# Mutating a minibinder against an SMI1/KNR4 family protein

The target is an SMI1/KNR4 family protein from an unclassified *Chryseobacterium*.

Target sequence: MEATEFDIEITNILKKEFENNTIAIEEDTDRYIDEMENHYPFGYSGVDWTKKDNILSLDVKSTEGNRREQINIFFKEILKDYPNLIDEEVIIVGDGALNYGYMIRFENFIELFHLFFELPQDTYVWFLDSKKLINYTFEDELFFG

Starting binder sequence: SEELVREIIRDVKRIIETAPNKRRALQIATNEYIAANPDRLLVYYSFQIAKRAFPEGIETEDDVLPYAQRKLAEIAAR

Predicted structure:
């Protein structure tokens, strides 16, 4: 698939990060999506998180105050329970606005998540080693498990 | 613009009912509509809204359309 206008925008905004290899494009997203489907209960509208135990969730649209701050708190809660995730590489994939996948260390993604979560799509952040998943839905729900 | 949303709703319903790989079929259909229509945000949001409405038991395009219009208005306001 070719770049969407949102892929082009991401590439332009993060030009320096691409140039210094902080983030990289992965054009072959199907193999990562297939892997996620093997670990999580995907339906056609996304992951059915009601079928997973021991998840962390946040309804971002229902929170008071700054949404980005609430999402940062959510990431800190993840890292409190799973501190090793800070060093893992993740792939960011979307189901609508983005055709490319984006490879980045989680510690750097934490500074850049708004560029991905604010798009008109469901966004998935797949941890390549631990096989953990962050899912930010189109309806501003946030899940980890 | 309303006619485009109706077409998307109809195609989403057809894909949900018939496609063997529904998620991939929805992504392909989104890209085809983007290529054909200048109002790309309307396309992206309409696909996302429509695919969520059918699991919630909203089963006809006449029922999905008011739901979609409300969600699109909410998005435009924010």
């Amino acid at each position: 698939m070719e770049a969407t206008e949102f892929d082009i925008e991401i590439t332009n905004i993060l030009k320096k990060e691409f140039e210094n290899n902080t983030i990289a494009i992965e054009e072959d997203t199907d193999r990562y999506i297939d892997e996620m489907e093997n670990h999580y209960p995907f339906g056609y509208s996304g992951v059915d998180w009601t079928k997973k135990d021991n998840i962390l969730s946040l309804d971002v649209k229902s929170t008071e105050g700054n949404r980005r701050e609430q999402i940062n708190i959510f990431f800190k809660e993840i890292l409190k329970d799973y501190p090793n995730l800070i060093d893992e590489e993740v792939i960011i994939v979307g189901d609508g606005a983005l055709n490319y996948g984006y490879m980045i260390r989680f510690e750097n993604f934490i500074e850049l998540f708004h560029l991905f979560f604010e798009l008109p799509q469901d966004t998935y952040v797949w941890f390549l080693d631990s096989k953990k998943l962050i899912n930010y839905t189109f309806e501003d729900e946030l899940f980890f498990g | 613009s309303e006619e485009l949303v109706r077409e998307i709703i109809r195609d989403v319903k057809r894909i949900i009912e018939t496609a063997p790989n529904k998620r991939r079929a929805l992504q392909i259909a989104t890209n085809e509509y983007i290529a054909a229509n200048p109002d790309r945000l309307l396309v992206y949001y309409s696909f996302q809204i429509a695919k969520r409405a059918f699991p919630e038991g909203i089963e006809t395009e006449d029922d999905v359309l008011p739901y979609a219009q409300r969600k699109l208005a909410e998005i435009a306001a924010r």

Every structure and effect on binding described here is a computational prediction, not a measurement.

## Trial 1: Q27Y/Y44N

Binder Gln27, on helix 2, rests against target Met1, while binder Tyr44, on helix 3, covers target Phe6, Gly96, Ala97 and Pro120. Replacing both is predicted to be strongly deleterious. The variant cannot be placed reliably on the target. Asparagine may be too small and polar for that patch, though either mutation could be responsible.

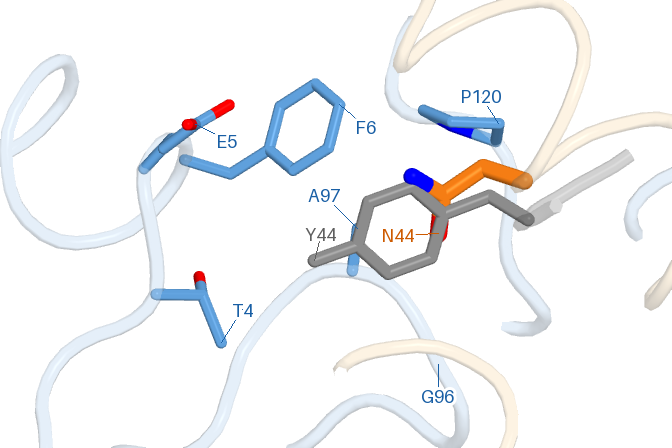
Y44N near target Phe6 and Pro120, with the old side chain gray, the new orange and target residues blue. Each close-up shows one of several predicted models, with close polar atoms joined by dashes; the discussion ignores those that don't recur across predictions.

## Trial 2: K22P/Q48P

On helix 2, binder Lys22 touches target Tyr44. On helix 3, binder Gln48 hydrogen-bonds to target Asp95 and meets Gln121 and Phe138. The predicted effect is strongly deleterious, and the binding geometry becomes uncertain. Proline lacks a backbone amide hydrogen, so either mutation could disrupt its helix.

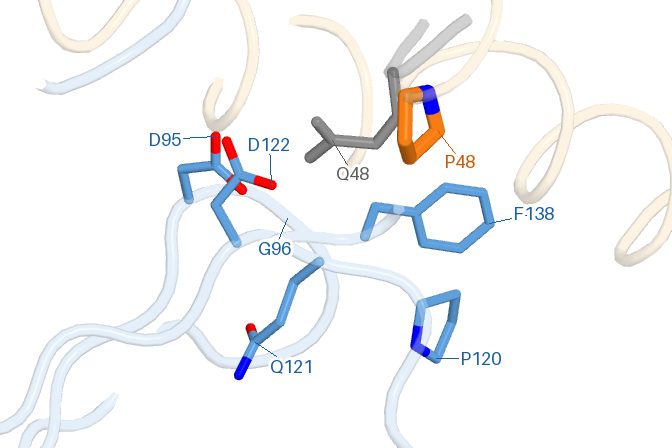
Q48P beside target Asp95, Gln121 and Phe138.

## Trial 3: N31Y

Binder Asn31, on helix 2, only grazes target Met1 and Asn99. Tyrosine here is predicted to be strongly deleterious. No dependable complex emerges, perhaps because there is no room for the ring.

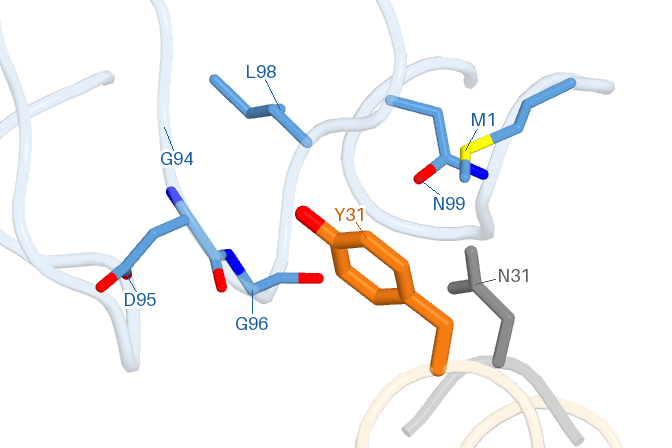
N31Y overlaid on the earlier pose, near target Met1 and Asn99.

## Trial 4: Q48Y

This time binder Gln48, the hydrogen-bond partner of target Asp95, changes alone. The mutation is predicted to be highly deleterious, leaving the binder's placement unresolved. Tyrosine suits helices better than proline, so the result suggests that glutamine's size and polar tip matter.

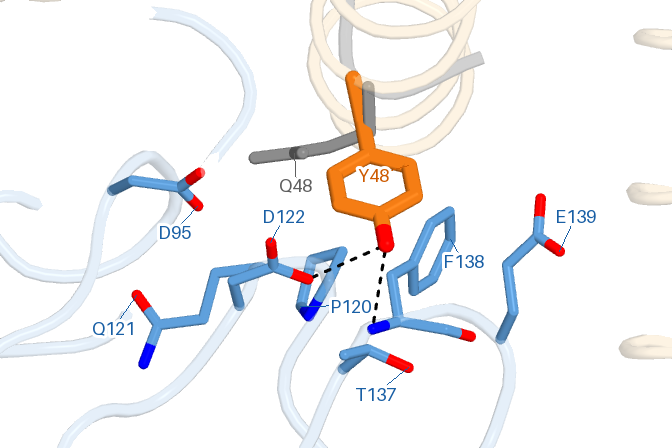
Q48Y among target Asp95, Gln121 and Phe138.

## Trial 5: I34A

Binder Ile34, on helix 2, brushes target Glu5. Trimming it to alanine is predicted to be beneficial, and I34A enters the baseline. Ala34 makes no lasting target contact, but binder Asn31 gains a hydrogen bond to target Asn99, while binder Gln27 eases off target Met1. Removing bulk may let the helix settle differently.

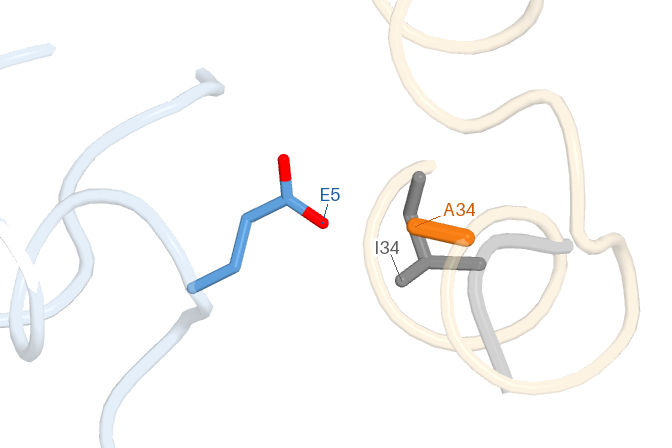
I34A near target Glu5.

## Trial 6: I75F

Binder Ile75, on helix 4, leans against target Phe138. Phenylalanine is predicted to be neutral, so the baseline keeps isoleucine. The ring meets the same partner, and binder Arg23 adds packing with target Glu37. Either hydrophobic side chain seems adequate.

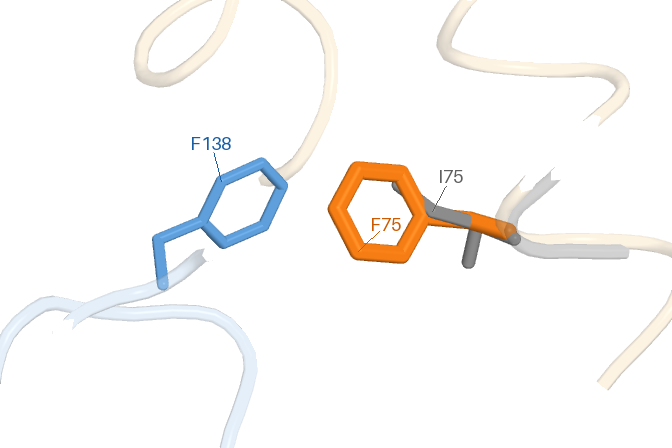
I75F beside target Phe138.

## Trial 7: K51D

Binder Lys51, on helix 3, forms a salt bridge with target Asp95 and lies along target Tyr44 and Ser45. Reversing its charge is predicted to be strongly deleterious. Aspartate hydrogen-bonds to target Ser45, and binder Lys22 and Arg78 gain contacts, but the bridge disappears. Those gains probably cannot offset replacing an attraction to Asp95 with a like charge.

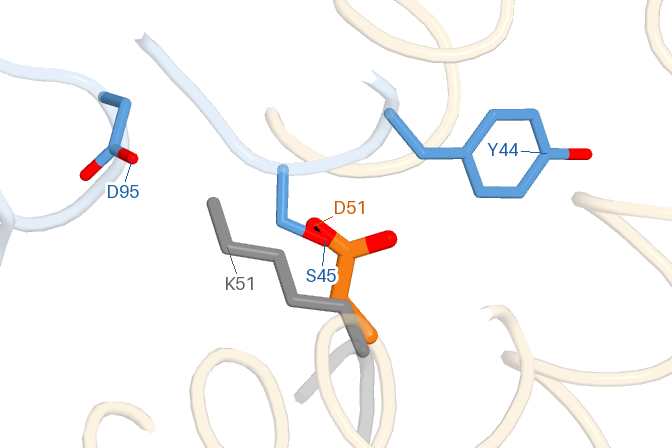
K51D with target Tyr44, Ser45 and Asp95.

## Trial 8: Y45S/Q48P

Binder Tyr45, on helix 3, sits against target Pro120 and Phe138, one turn from where binder Gln48 bonds to target Asp95. Together the mutations are predicted to be highly deleterious. No trustworthy arrangement results. Lost aromatic packing, a distorted helix or both could explain this.

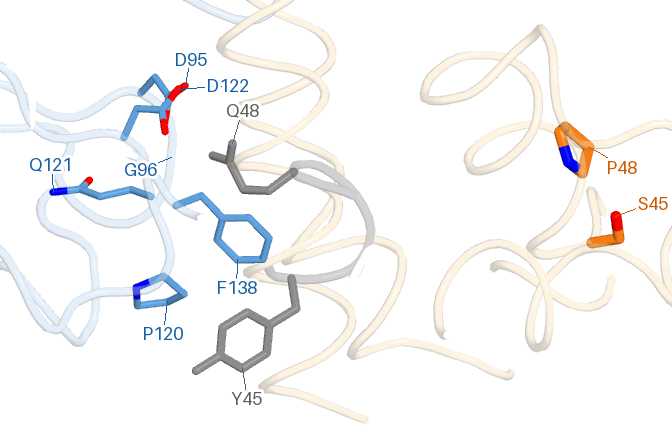
Y45S/Q48P overlaid on the earlier pose, near target Asp95, Pro120 and Phe138.

## Trial 9: Q27L

Binder Gln27 now only skims target Met1, Gly94, Leu98 and Asn99. Leucine is predicted to be deleterious, although it packs against target Met1 and Gly96. The contacts do not explain the decline; a polar side chain may simply suit this spot better.

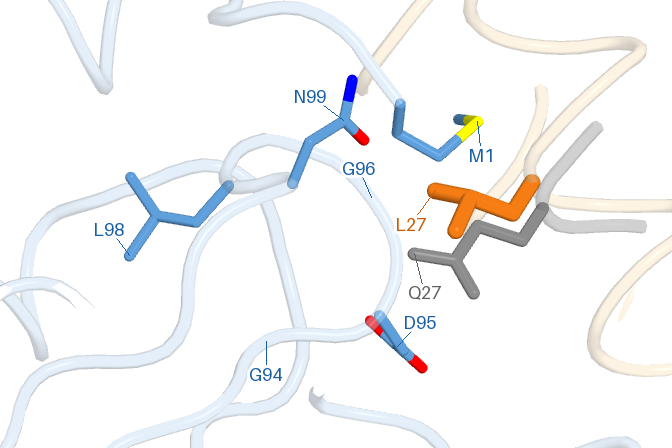
Q27L near target Met1, Gly96 and Asn99.

## Trial 10: R40T/Y44R

On helix 3, binder Arg40 forms a salt bridge with target Glu5, and binder Tyr44 covers the target patch around Phe6 and Pro120. The pair is predicted to be beneficial and joins I34A in the baseline.

Thr40 hydrogen-bonds to target Glu5. Arg44 takes over the salt bridge, hydrogen-bonds to the backbone of target Gly96, and packs against target Thr4, Phe6, Ala97 and Pro120. Elsewhere, binder Gln27 engages target Met1 and Asn99, and binder Arg52 pairs with target Glu139. Arginine's hydrocarbon stem and charged tip plausibly suit this mixed surface, but neither mutation can be credited alone.

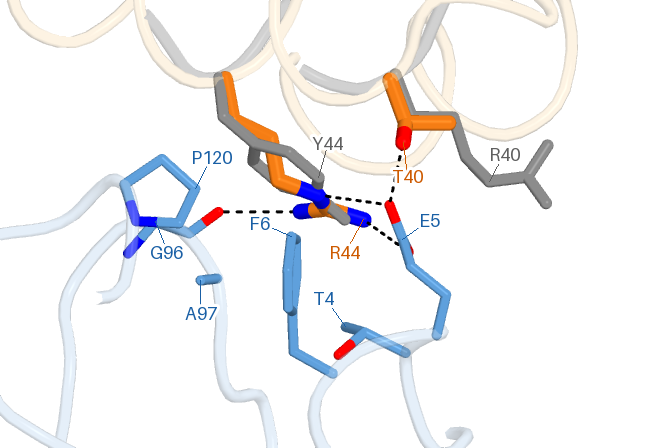
R40T/Y44R with target Glu5, Phe6, Gly96 and Pro120.

## Trial 11: Y45M

Binder Tyr45 spans target Pro120 and Phe138. The prediction for methionine is deleterious. It reaches only Phe138, while binder Leu41 loses target Phe6 and binder Arg52 loses its bridge to target Glu139. A flexible chain may fill this space less well than a rigid ring.

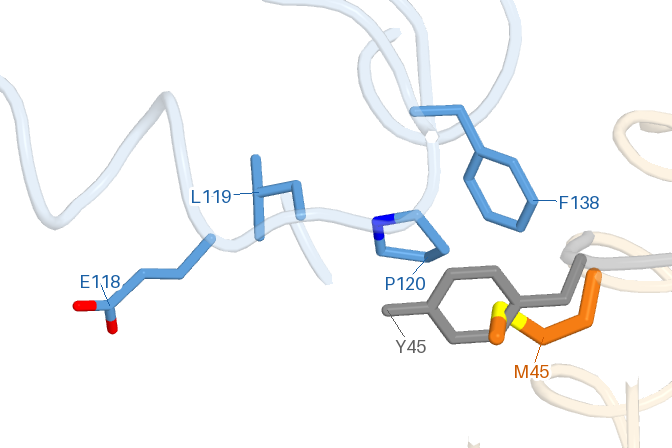
Y45M near target Pro120 and Phe138.

## Trial 12: L41I/Y45F

Binder Leu41, on helix 3, contacts target Phe6 and Pro120, and binder Tyr45 contacts target Pro120 and Phe138. These conservative mutations are predicted to be strongly deleterious. Phe45 keeps both partners, but Ile41 hardly reaches Phe6. Isoleucine's branching near the backbone could contribute, as could the missing tyrosine hydroxyl.

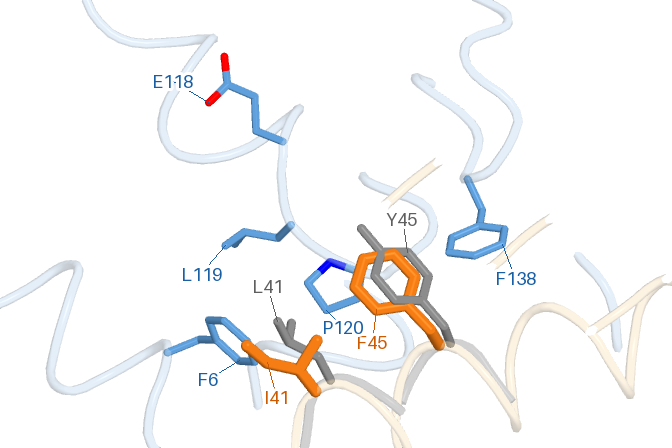
L41I/Y45F with target Phe6, Pro120 and Phe138.

## Trial 13: Y45F

Here binder Tyr45, against target Pro120 and Phe138, loses only its hydroxyl. This alone is predicted to be strongly deleterious, so the previous result need not reflect L41I. The ring keeps Pro120 but loses Phe138. The hydroxyl may help orient it, although no hydrogen bond to the target accounts for so large an effect.

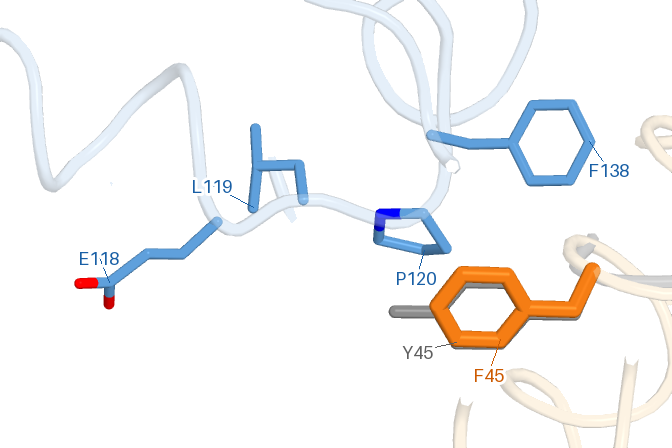
Y45F beside target Pro120 and Phe138.

## Trial 14: F54S

Binder Phe54, on helix 3, makes glancing contact with target Tyr44. Serine is predicted to be deleterious. It holds no steady target contact, and binder Lys71 shifts its salt bridge from target Glu139 to Asp140. The ring may support the binder's own structure, which interface contacts cannot confirm.

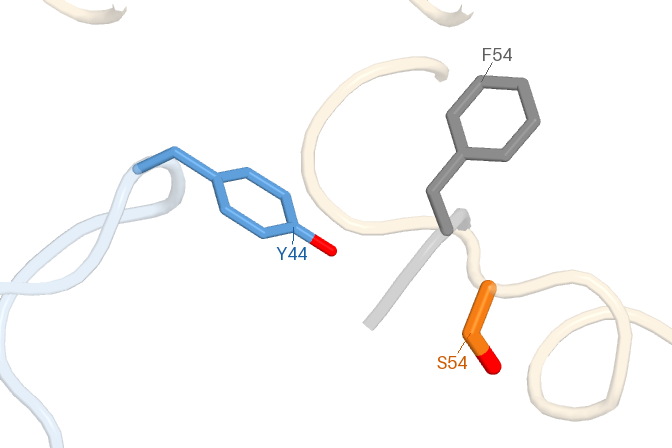
F54S near target Tyr44.

## Trial 15: R44L

Binder Arg44 combines nonpolar packing with polar links to target Glu5 and Gly96. Changing it to leucine is predicted to be deleterious. Leucine still covers target Phe6, Gly96, Ala97 and Pro120, but both links vanish, as does binder Thr40's hydrogen bond to Glu5. This suggests that arginine contributes more than packing.

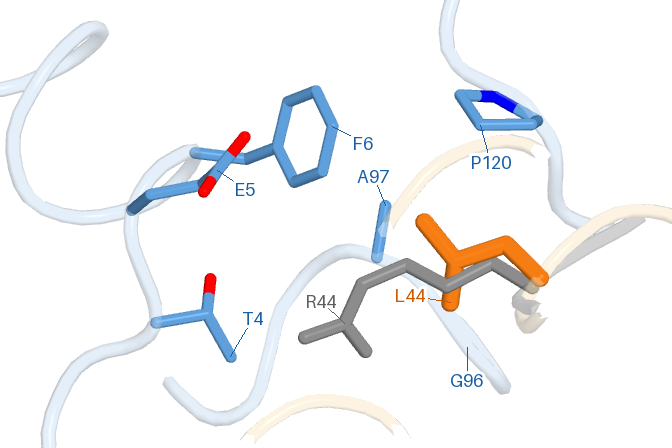
R44L among target Glu5, Phe6, Gly96 and Pro120.

## Trial 16: P55A

Binder Pro55, late in helix 3, rests on target Tyr44. Alanine is predicted to be beneficial, and P55A joins the baseline. Ala55 keeps that packing and adds a backbone hydrogen bond to the same tyrosine, while binder Lys71 gains packing with target Glu139. Restoring the amide hydrogen that proline lacks probably permits the new bond.

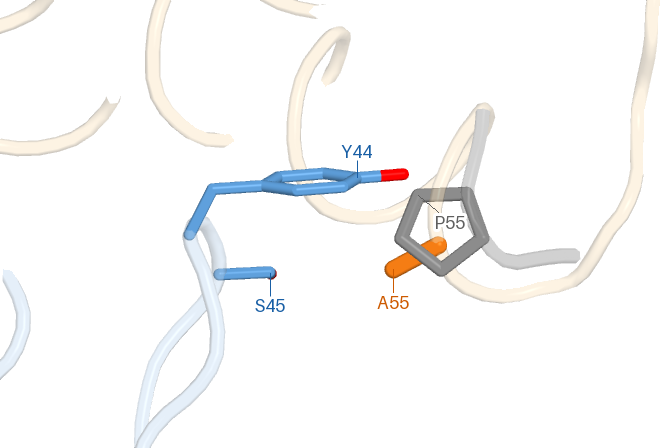
P55A beside target Tyr44 and Ser45.

## Trial 17: R52K

Binder Arg52, on helix 3, lies against target Phe138 and forms salt bridges with target Glu139 and Glu141. Lysine is predicted to be neutral, so arginine stays. Lys52 retains Phe138 and Glu139 but loses Glu141, suggesting that the second bridge is dispensable.

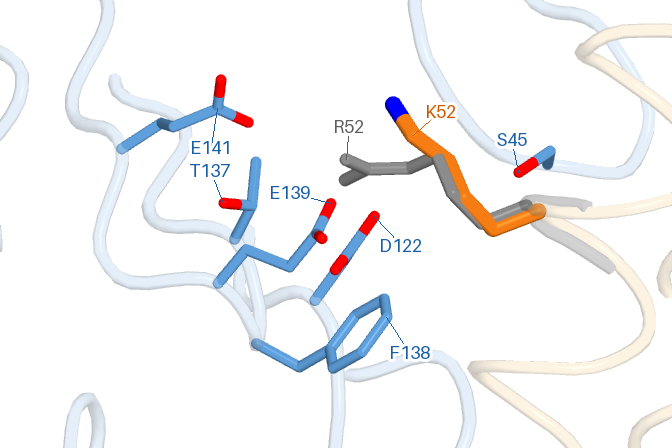
R52K with target Phe138, Glu139 and Glu141.

## The final design: I34A/R40T/Y44R/P55A

The best design carries these four mutations. Together they are predicted to be strongly beneficial relative to the start, and the interface is modelled with confidence.

Final binder sequence: SEELVREIIRDVKRIIETAPNKRRALQIATNEYAAANPDTLLVRYSFQIAKRAFAEGIETEDDVLPYAQRKLAEIAAR

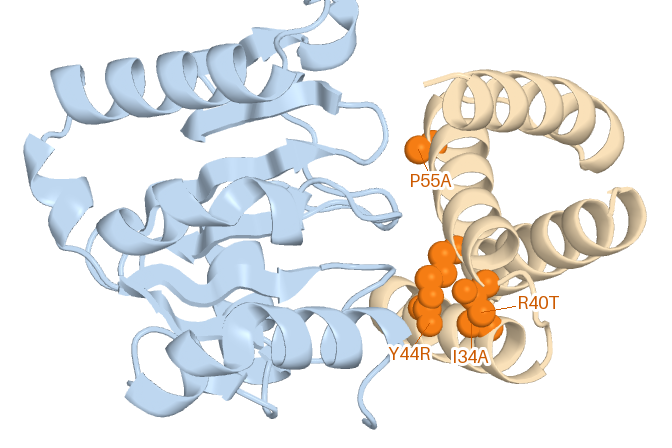
The final complex, with the target pale blue, the binder pale orange and the I34A/R40T/Y44R/P55A side chains as orange spheres.

## What this target wants

The predictions favor a binder whose helix 3 covers target Phe6, Pro120 and Phe138 while pairing with nearby acidic residues. On the binder, that means Leu41 and specifically Tyr45 for packing, Thr40 with Arg44 facing target Glu5, and Gln48 with Lys51 facing target Asp95. Binder position 52 accepts arginine or lysine, and position 75 isoleucine or phenylalanine.

Around this core, they favor a binder with alanine at 34 and 55, glutamine at 27 and phenylalanine at 54. They disfavor tyrosine at 31 or 48, a negative charge at 51, leucine in place of Arg44 and, probably, prolines within the contacting helices. Added contacts alone do not ensure better predicted binding, and even removing one hydroxyl can be costly.